Fitting a nanobody to a bacterial plasmid stabilization protein

A surface that mixes hydrocarbon, charge and backbone poses several problems at once. Nonpolar side chains need covering, while polar groups need new partners for the water they lose. A plasmid stabilization protein from Nitrospirota presented such a surface, formed by helices and a neighbouring strand.

Target sequence: MLKLKLEKSFVRKISKIIKHSSAIEDKLSKTFNLLQQDPFNPLLKTHPLAGFLKGLYSCSLTHNIRIVFKLNNDIVHLVNIGTHDEVYKKIL

Starting nanobody: QLQLVESGGGLVQAGGSLRLSCTASGSAQYMGWFRQGPGKEREFVAYINTRDGSTYYADSVKGRFTISRDNAKNTLYLQMNSLKSEDTAVYYCAASKVSPDIWRVWGKGTRVTVSS

In silico complex, binder last:
């Protein structure tokens, strides 16, 4: 299994999102399991990002919420989460 | 919904030992113990990563407390040795599905009183 590393900013974002939704928390837990098994599992709908986001990947949490991550060796670095517009505008 | 029920609290003399139990109705990536002493804020005691079995402790309890889990019974334990009056608190079992920095499921607590 791959190792997950949640960046500090990612932890802050998920804390806010799940504060009001146990359903999203459950989806996060399931998605984290899939990412650790295989980041390219078809259920994740993972695709590479381009432009200034080159080197990063996006996968689906819900139909309108995506997770942005980076792969380094055996580590999945979780860097951003949000709607399509949020993750493509605000990622550093 | 994941539910946590603590047991095993009680009165014990300083230097004594006590084992707390927490039965869980389901699974979580992280399970842990927190405590709240009289007039104090809730503080971290210990947690276990249920995937790899690794354990983490607050400095104040290292060497005296041991966290463990029985997978078959879905039960978390806290073995408390060399108890001090400062260990007097309500002890809470907690669980996290996503990060050891985010604890959203809590038991109601079990009271531990250490008499000197």
């Amino acid at each position: 299994m791959l190792k997950l590393k949640l960046e500090k900013s990612f932890v802050r974002k998920i804390s806010k999102i799940i504060k009001h939704s146990s359903a999203i928390e459950d989806k996060l837990s399931k998605t984290f399991n899939l990412l650790q098994q295989d980041p390219f599992n078809p259920l994740l709908k993972t695709h590479p990002l381009a432009g200034f986001l080159k080197g990063l990947y996006s996968c689906s949490l819900t139909h309108n919420i995506r997770i942005v991550f980076k792969l380094n060796n055996d580590i999945v670095h979780l860097v951003n989460i949000g709607t399509h517009d949020e993750v493509y505008k605000k990622i550093l | 919904q994941l539910q946590l029920v603590e047991s095993g609290g009680g009165l014990v003399q300083a230097g004594g030992s006590l084992r707390l139990s927490c039965t869980a109705s389901g699974s979580a990536q992280y399970m842990g113990w927190f405590r709240q002493g009289p007039g104090k804020e809730r503080e971290f005691v210990a947690y276990i990563n249920t995937r790899d079995g690794s354990t983490y402790y607050a400095d104040s309890v290292k060497g005296r407390f041991t966290i463990s889990r029985d997978n078959a019974k879905n039960t978390l334990y806290l073995q408390m040795n060399s108890l001090k009056s400062e260990d007097t608190a309500v002890y809470y079992c907690a669980a996290s599905k996503v990060s050891p920095d985010i604890w959203r499921v809590w038991g109601k607590g079990t009271r531990v009183t250490v008499s000197s």

Every structure and binding effect described here was computed, and none was measured. Numbering is sequential along each chain, with no antibody scheme, and all substitutions were in the binder.

In the starting model, binder V98 and I102 covered nonpolar helical residues, while binder K97 and R104 formed salt bridges with target D26 and E25, respectively.

The first mutant combined I102Q and R104Y. I102 had rested against target V11, I14 and S15, and R104, besides pairing with target E25, had hydrogen-bonded to the backbone of I18. The mutant was predicted to be a far weaker binder than the start, and had no reliable pose. Lost charge pairing or a more polar residue 102 could have been responsible.

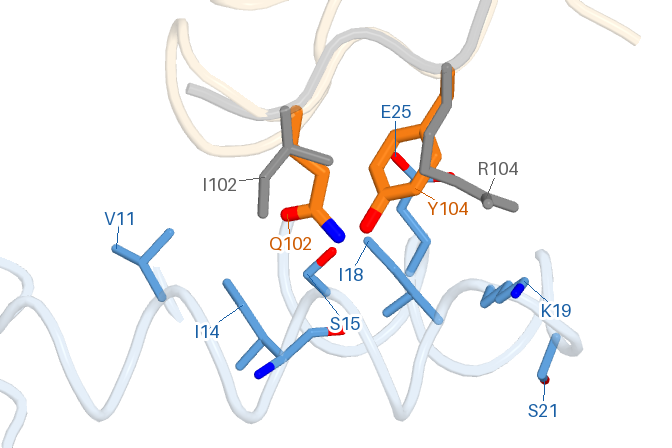
I102Q and R104Y overlaid on the earlier pose near target V11, I18 and E25, with old side chains gray, new ones orange and target residues blue. Dashes in these pictures mark polar contacts in a single prediction; the text follows the consensus of the predictions, so the two can differ.

V98Y, I102Q and R104N altered the same two positions along with the valine that touched target I14 and F32. Modelling suggested much poorer binding. No dependable complex emerged, so crowding by tyrosine could not be distinguished from the cost of the other changes.

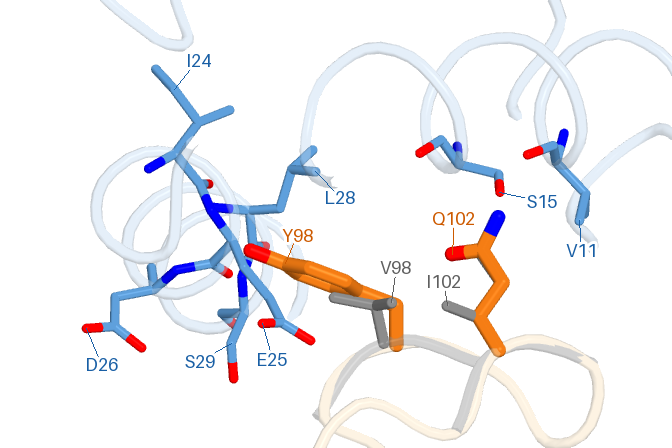
V98Y and I102Q overlaid on the earlier pose near target V11, S15, L28 and S29.

R104L changed only the arginine that bridged target I18 and E25. The computed verdict was severe impairment, with no settled pose. Leucine offers hydrocarbon but neither charge nor a side-chain hydrogen-bond donor, which suggested that arginine's polar end mattered.

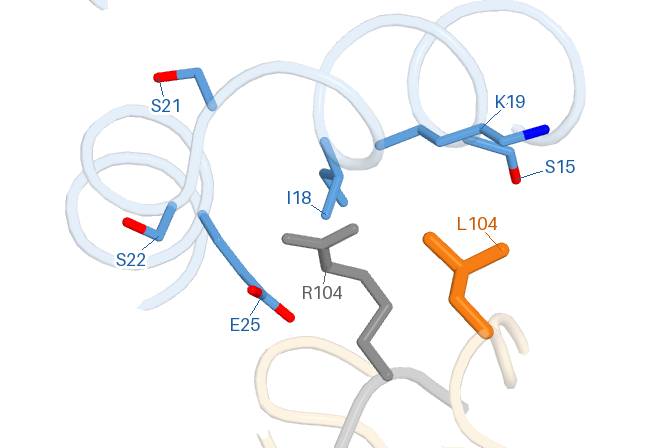
R104L beside target I18, K19 and E25.

K97P removed the lysine that lay along target E25 and paired with D26. The binder was predicted to hold the target far less firmly and could not be placed reliably. Proline both removes the charge and restricts the loop backbone, and either might have hurt.

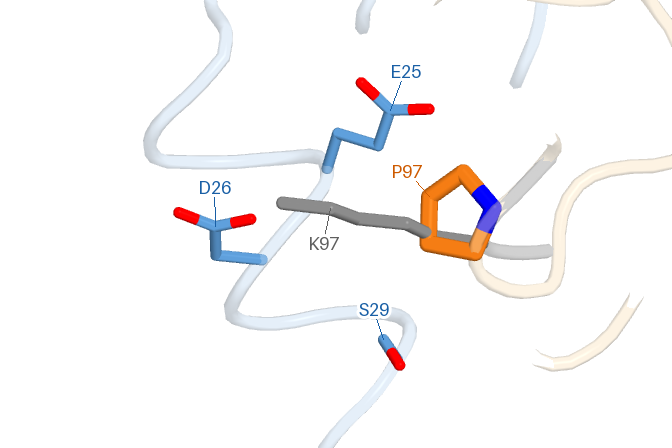
K97P overlaid on the earlier pose near target E25, D26 and S29.

K97L, V98F and I102L replaced that lysine and the residues covering target V11, I14 and F32. For predicted binding, the combination was strongly detrimental, leaving the pose uncertain. An entirely nonpolar set apparently could not stand in for the original charge and shapes.

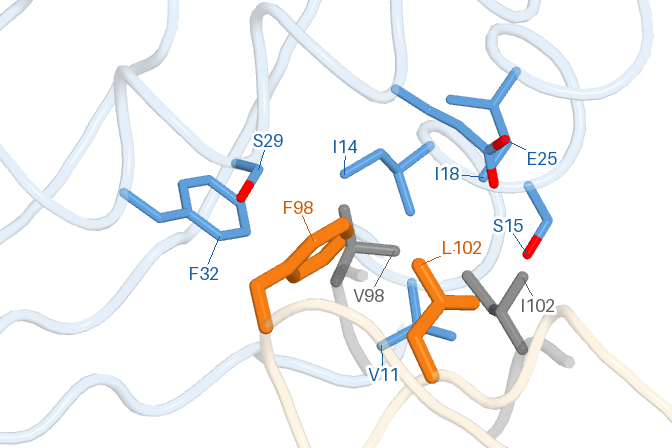
V98F and I102L among target V11, I14, I18 and F32.

K97F, S99Y and D101E again removed the partner of target D26, and changed two residues that grazed target V11, with S99 also near target L6. Computed binding was greatly diminished. Without a trustworthy pose, the lost salt bridge and the added aromatic bulk both remained possible causes.

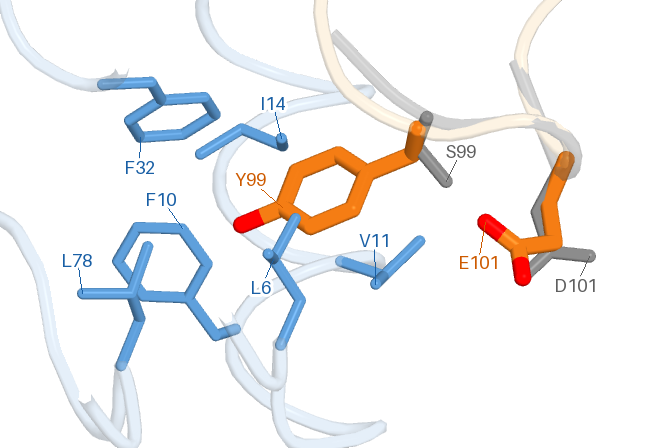
D101E and S99Y overlaid on the earlier pose near target L6, V11 and I14.

R51N, S96A and D101E were also built on the starting design. R51 had touched target M1 and hydrogen-bonded to N33, S96 had no steady contact, and D101 skimmed target V11. This mutant was the stronger predicted binder and became the best design so far. N51 only brushed target N33 and Q36, and A96 had no steady partner, but E101 settled against target V11 and binder V98 reached target S29. Closer helical packing may have helped, although no substitution was isolated.

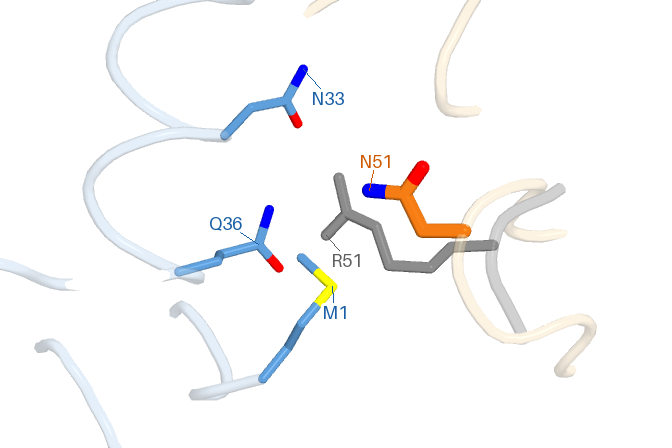
R51N near target M1, N33 and Q36.

I102T put a smaller, partly polar residue where isoleucine had covered target V11, I14 and S15. The calculation suggested better binding, and the substitution was kept. The pose shifted: T102 and binder V98 met target I18, binder Q29 met target F32, and binder K97 met target S29. Binder E101 and R104 lost their packing against target V11 and I18, respectively. The benefit probably lay in this reseating as a whole.

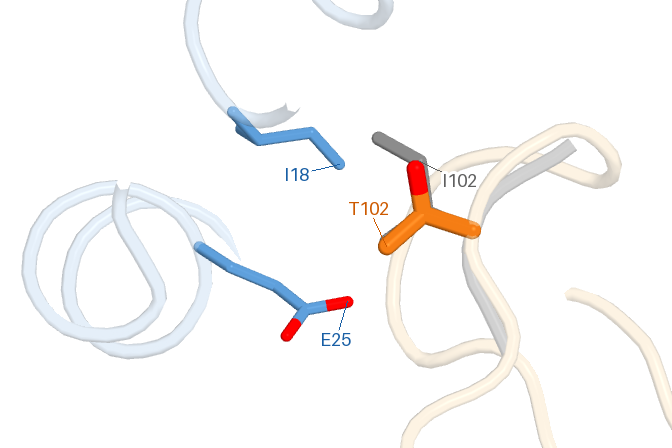
I102T near target I18 and E25, with the old binder overlaid on the new pose.

D52T changed an aspartate with no steady target contact. The prediction was a large impairment. Threonine found no steady partner either, while binder E101 gained a hydrogen bond to target S15 and binder V98 lost target I18. These contacts did not explain so large an effect.

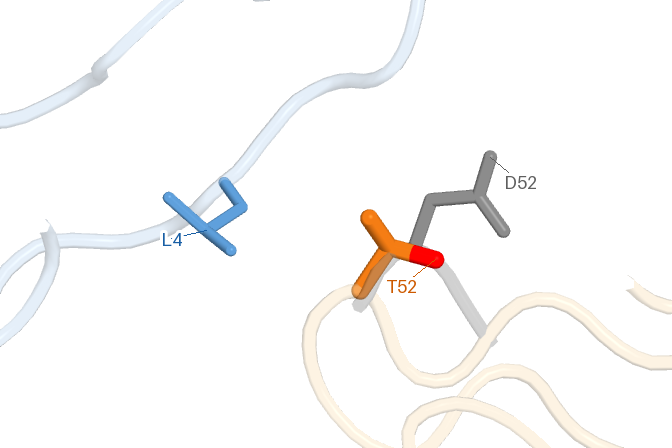
D52T near target L4.

S27D, N51F and R104E came next. In the best design so far, S27 grazed target N33, N51 leaned on target L4, and R104 engaged target S22, E25 and the backbone of I18 and K19. The mutant was expected to hold the target much less firmly, and its placement was unresolved. Repulsion between the new E104 and target E25 was one plausible cause.

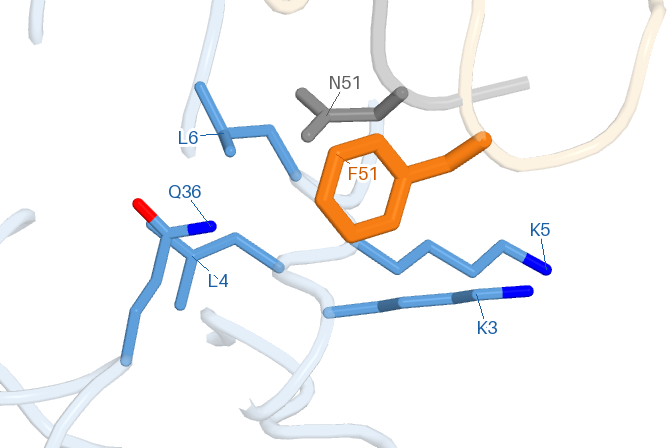
N51F beside target K3, L4 and Q36.

S99L, E101Q and R104Y replaced the same arginine and two residues touching target S15, of which S99 also hydrogen-bonded to it and met target I14. The set was strongly detrimental to modelled binding and gave no credible pose. Losing the serine hydroxyl or the arginine charge could have contributed.

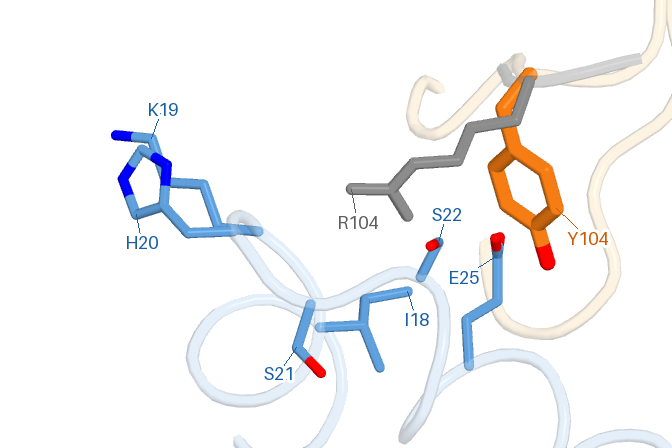
R104Y overlaid on the earlier pose near target I18, K19 and E25.

Y30F, D52T and T102V changed a tyrosine grazing target V11, the unengaged aspartate, and the threonine against target I18. Predicted binding was enhanced, and all three were carried forward. V102 spanned target S15, I18 and K19, F30 brushed target L6, and T52 brushed target K3 and L4. Binder N51 now lay against target K3 and hydrogen-bonded to the backbone of L2 and L4, although binder Q29, K97 and V98 gave up the contacts gained with I102T. The new backbone bonds may have outweighed those losses. Since D52T alone had fared badly, its companions apparently offset or altered its effect.

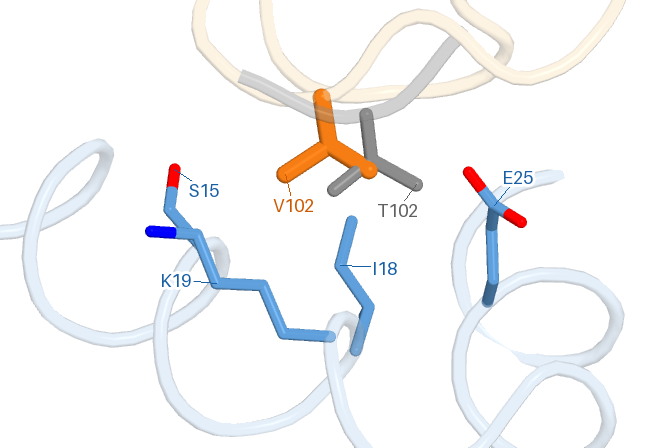
T102V beside target S15, I18 and K19.

N51Y was built from this design, replacing the amide that bonded to the target backbone and to target Q36. It was by far the weaker binder in the prediction. Tyrosine rested on target L4 and Q36 without those hydrogen bonds, suggesting that ring packing was a poor exchange for them.

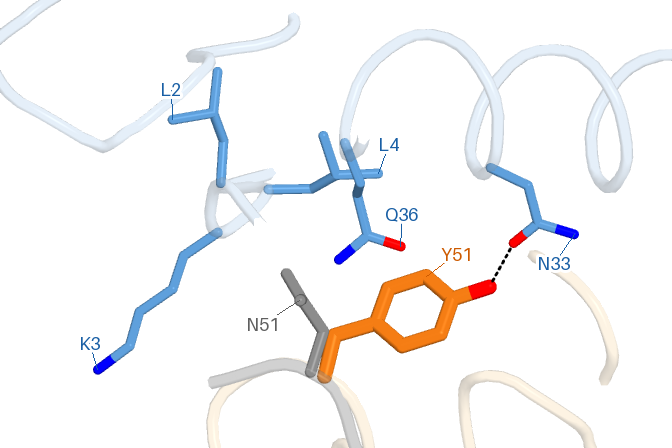
N51Y beside target L2, L4 and Q36.

K97S and S99I removed the side chains that paired with target D26 and hydrogen-bonded to target S15. Modelling pointed to much poorer binding, with no reliable arrangement. Serine cannot form the salt bridge, nor isoleucine the side-chain hydrogen bond, so either loss might have mattered.

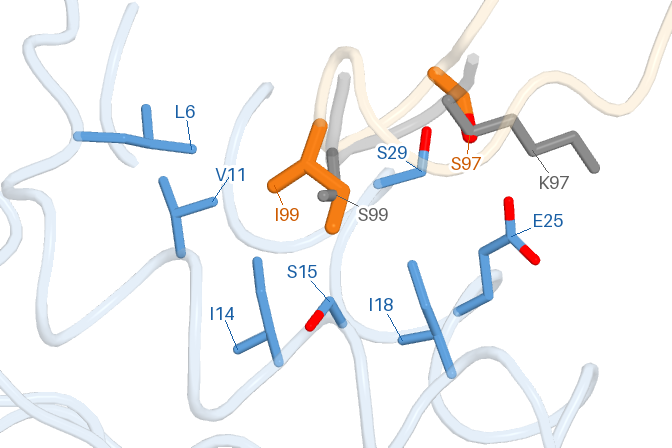
S99I and K97S near target I14, S15 and E25.

E101D shortened the glutamate that lay against target V11 and S15 and hydrogen-bonded to the latter. The computed verdict was impairment. Aspartate kept the hydrogen bond but lost the packing, and binder N51 lost its bond to target Q36. The extra methylene seemed useful in this setting.

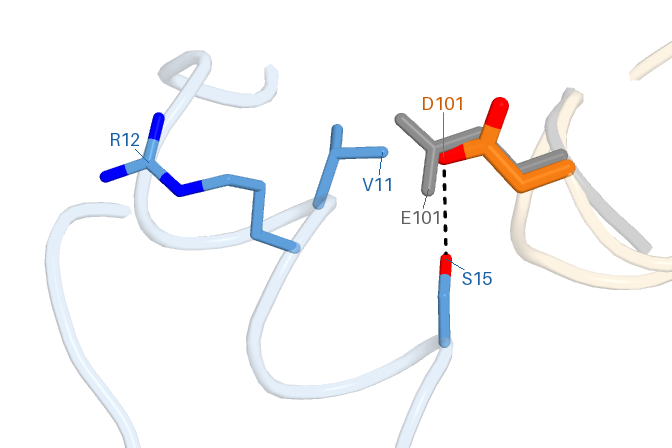
E101D beside target V11, R12 and S15.

N51H, S99G and V102S altered the asparagine at the target strand, the serine bonded to target S15, and the valine over target S15, I18 and K19. The binder was predicted to grip far less firmly, and no clear pose resulted. A bulkier residue at the strand and less coverage of the helix were both possible reasons.

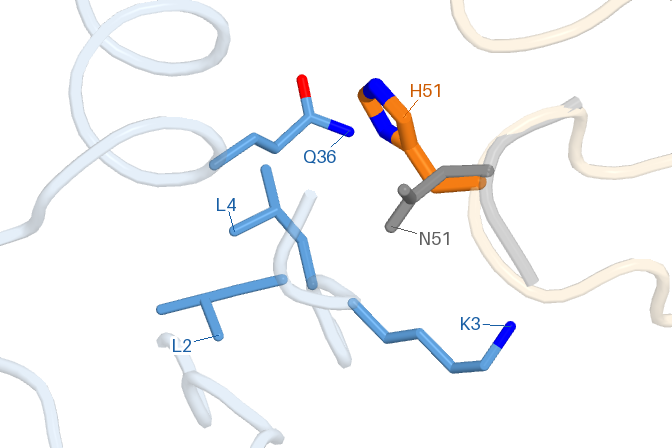
N51H overlaid on the earlier pose near target L2, K3, L4 and Q36.

N51S and E101D shortened the asparagine bonded to target L2, L4 and Q36 and the glutamate against target V11 and S15. Computed binding was enhanced, and both were kept. S51 retained contact with target K3 and the bond to the L4 backbone, while D101 only skimmed target V11 and S15. Binder N49 gained a hydrogen bond to that same backbone, and binder Q29 packed against target L4. Because E101D alone had been unfavorable, serine probably supplied the gain, perhaps by letting its neighbours approach the strand.

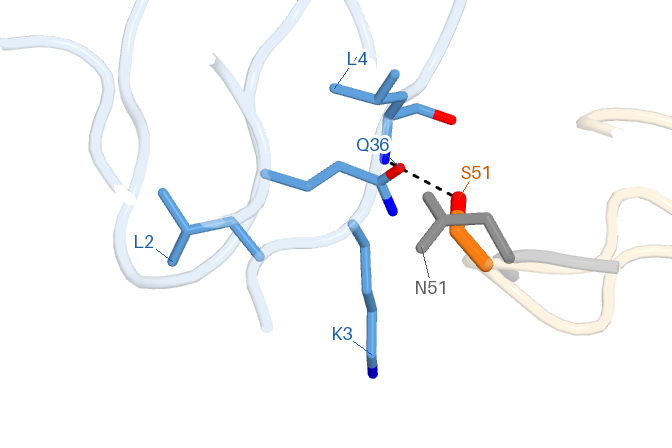
N51S beside target L2, K3, L4 and Q36.

This mutant was the best design overall, with a confidently modelled interface and far better predicted binding than the start. It carried Y30F, R51S, D52T, S96A and I102V, position 101 having returned to aspartate.

Final nanobody: QLQLVESGGGLVQAGGSLRLSCTASGSAQFMGWFRQGPGKEREFVAYINTSTGSTYYADSVKGRFTISRDNAKNTLYLQMNSLKSEDTAVYYCAAAKVSPDVWRVWGKGTRVTVSS

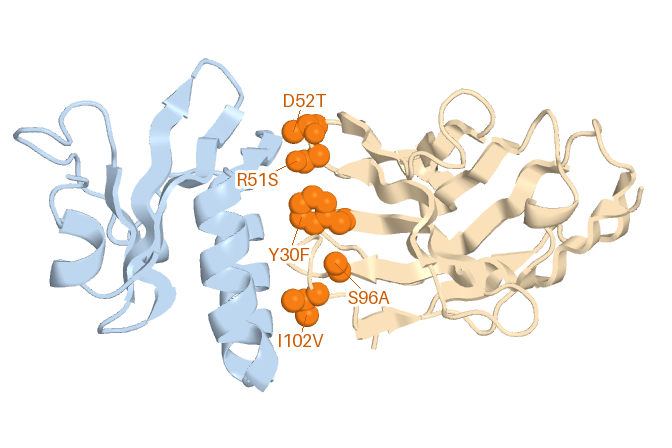
The final complex, with the target pale blue, the binder pale orange and side chains that differ from the start as orange spheres.

At the helices, the predictions favored compact nonpolar residues flanked by positive charge. Binder V98 covered target I14, L28, S29 and F32, binder P100 met target V11, and binder V102 met target S15 and I18. Small branched side chains, threonine or valine, suited position 102. Binder K97 paired with target D26, binder R104 held target E25 and the backbone of I18 and K19, and binder S99 hydrogen-bonded to target S15. At the strand, the models favored a small hydrogen-bonding residue at binder position 51, joined by N49 at the target L4 backbone, with binder Q29 and F30 covering target L4 and L6.

The predictions argued against removing either positive charge or placing a ring at binder position 51. Aromatic residues at 98 and replacements of S99 also appeared best avoided, although these were tried only alongside other substitutions.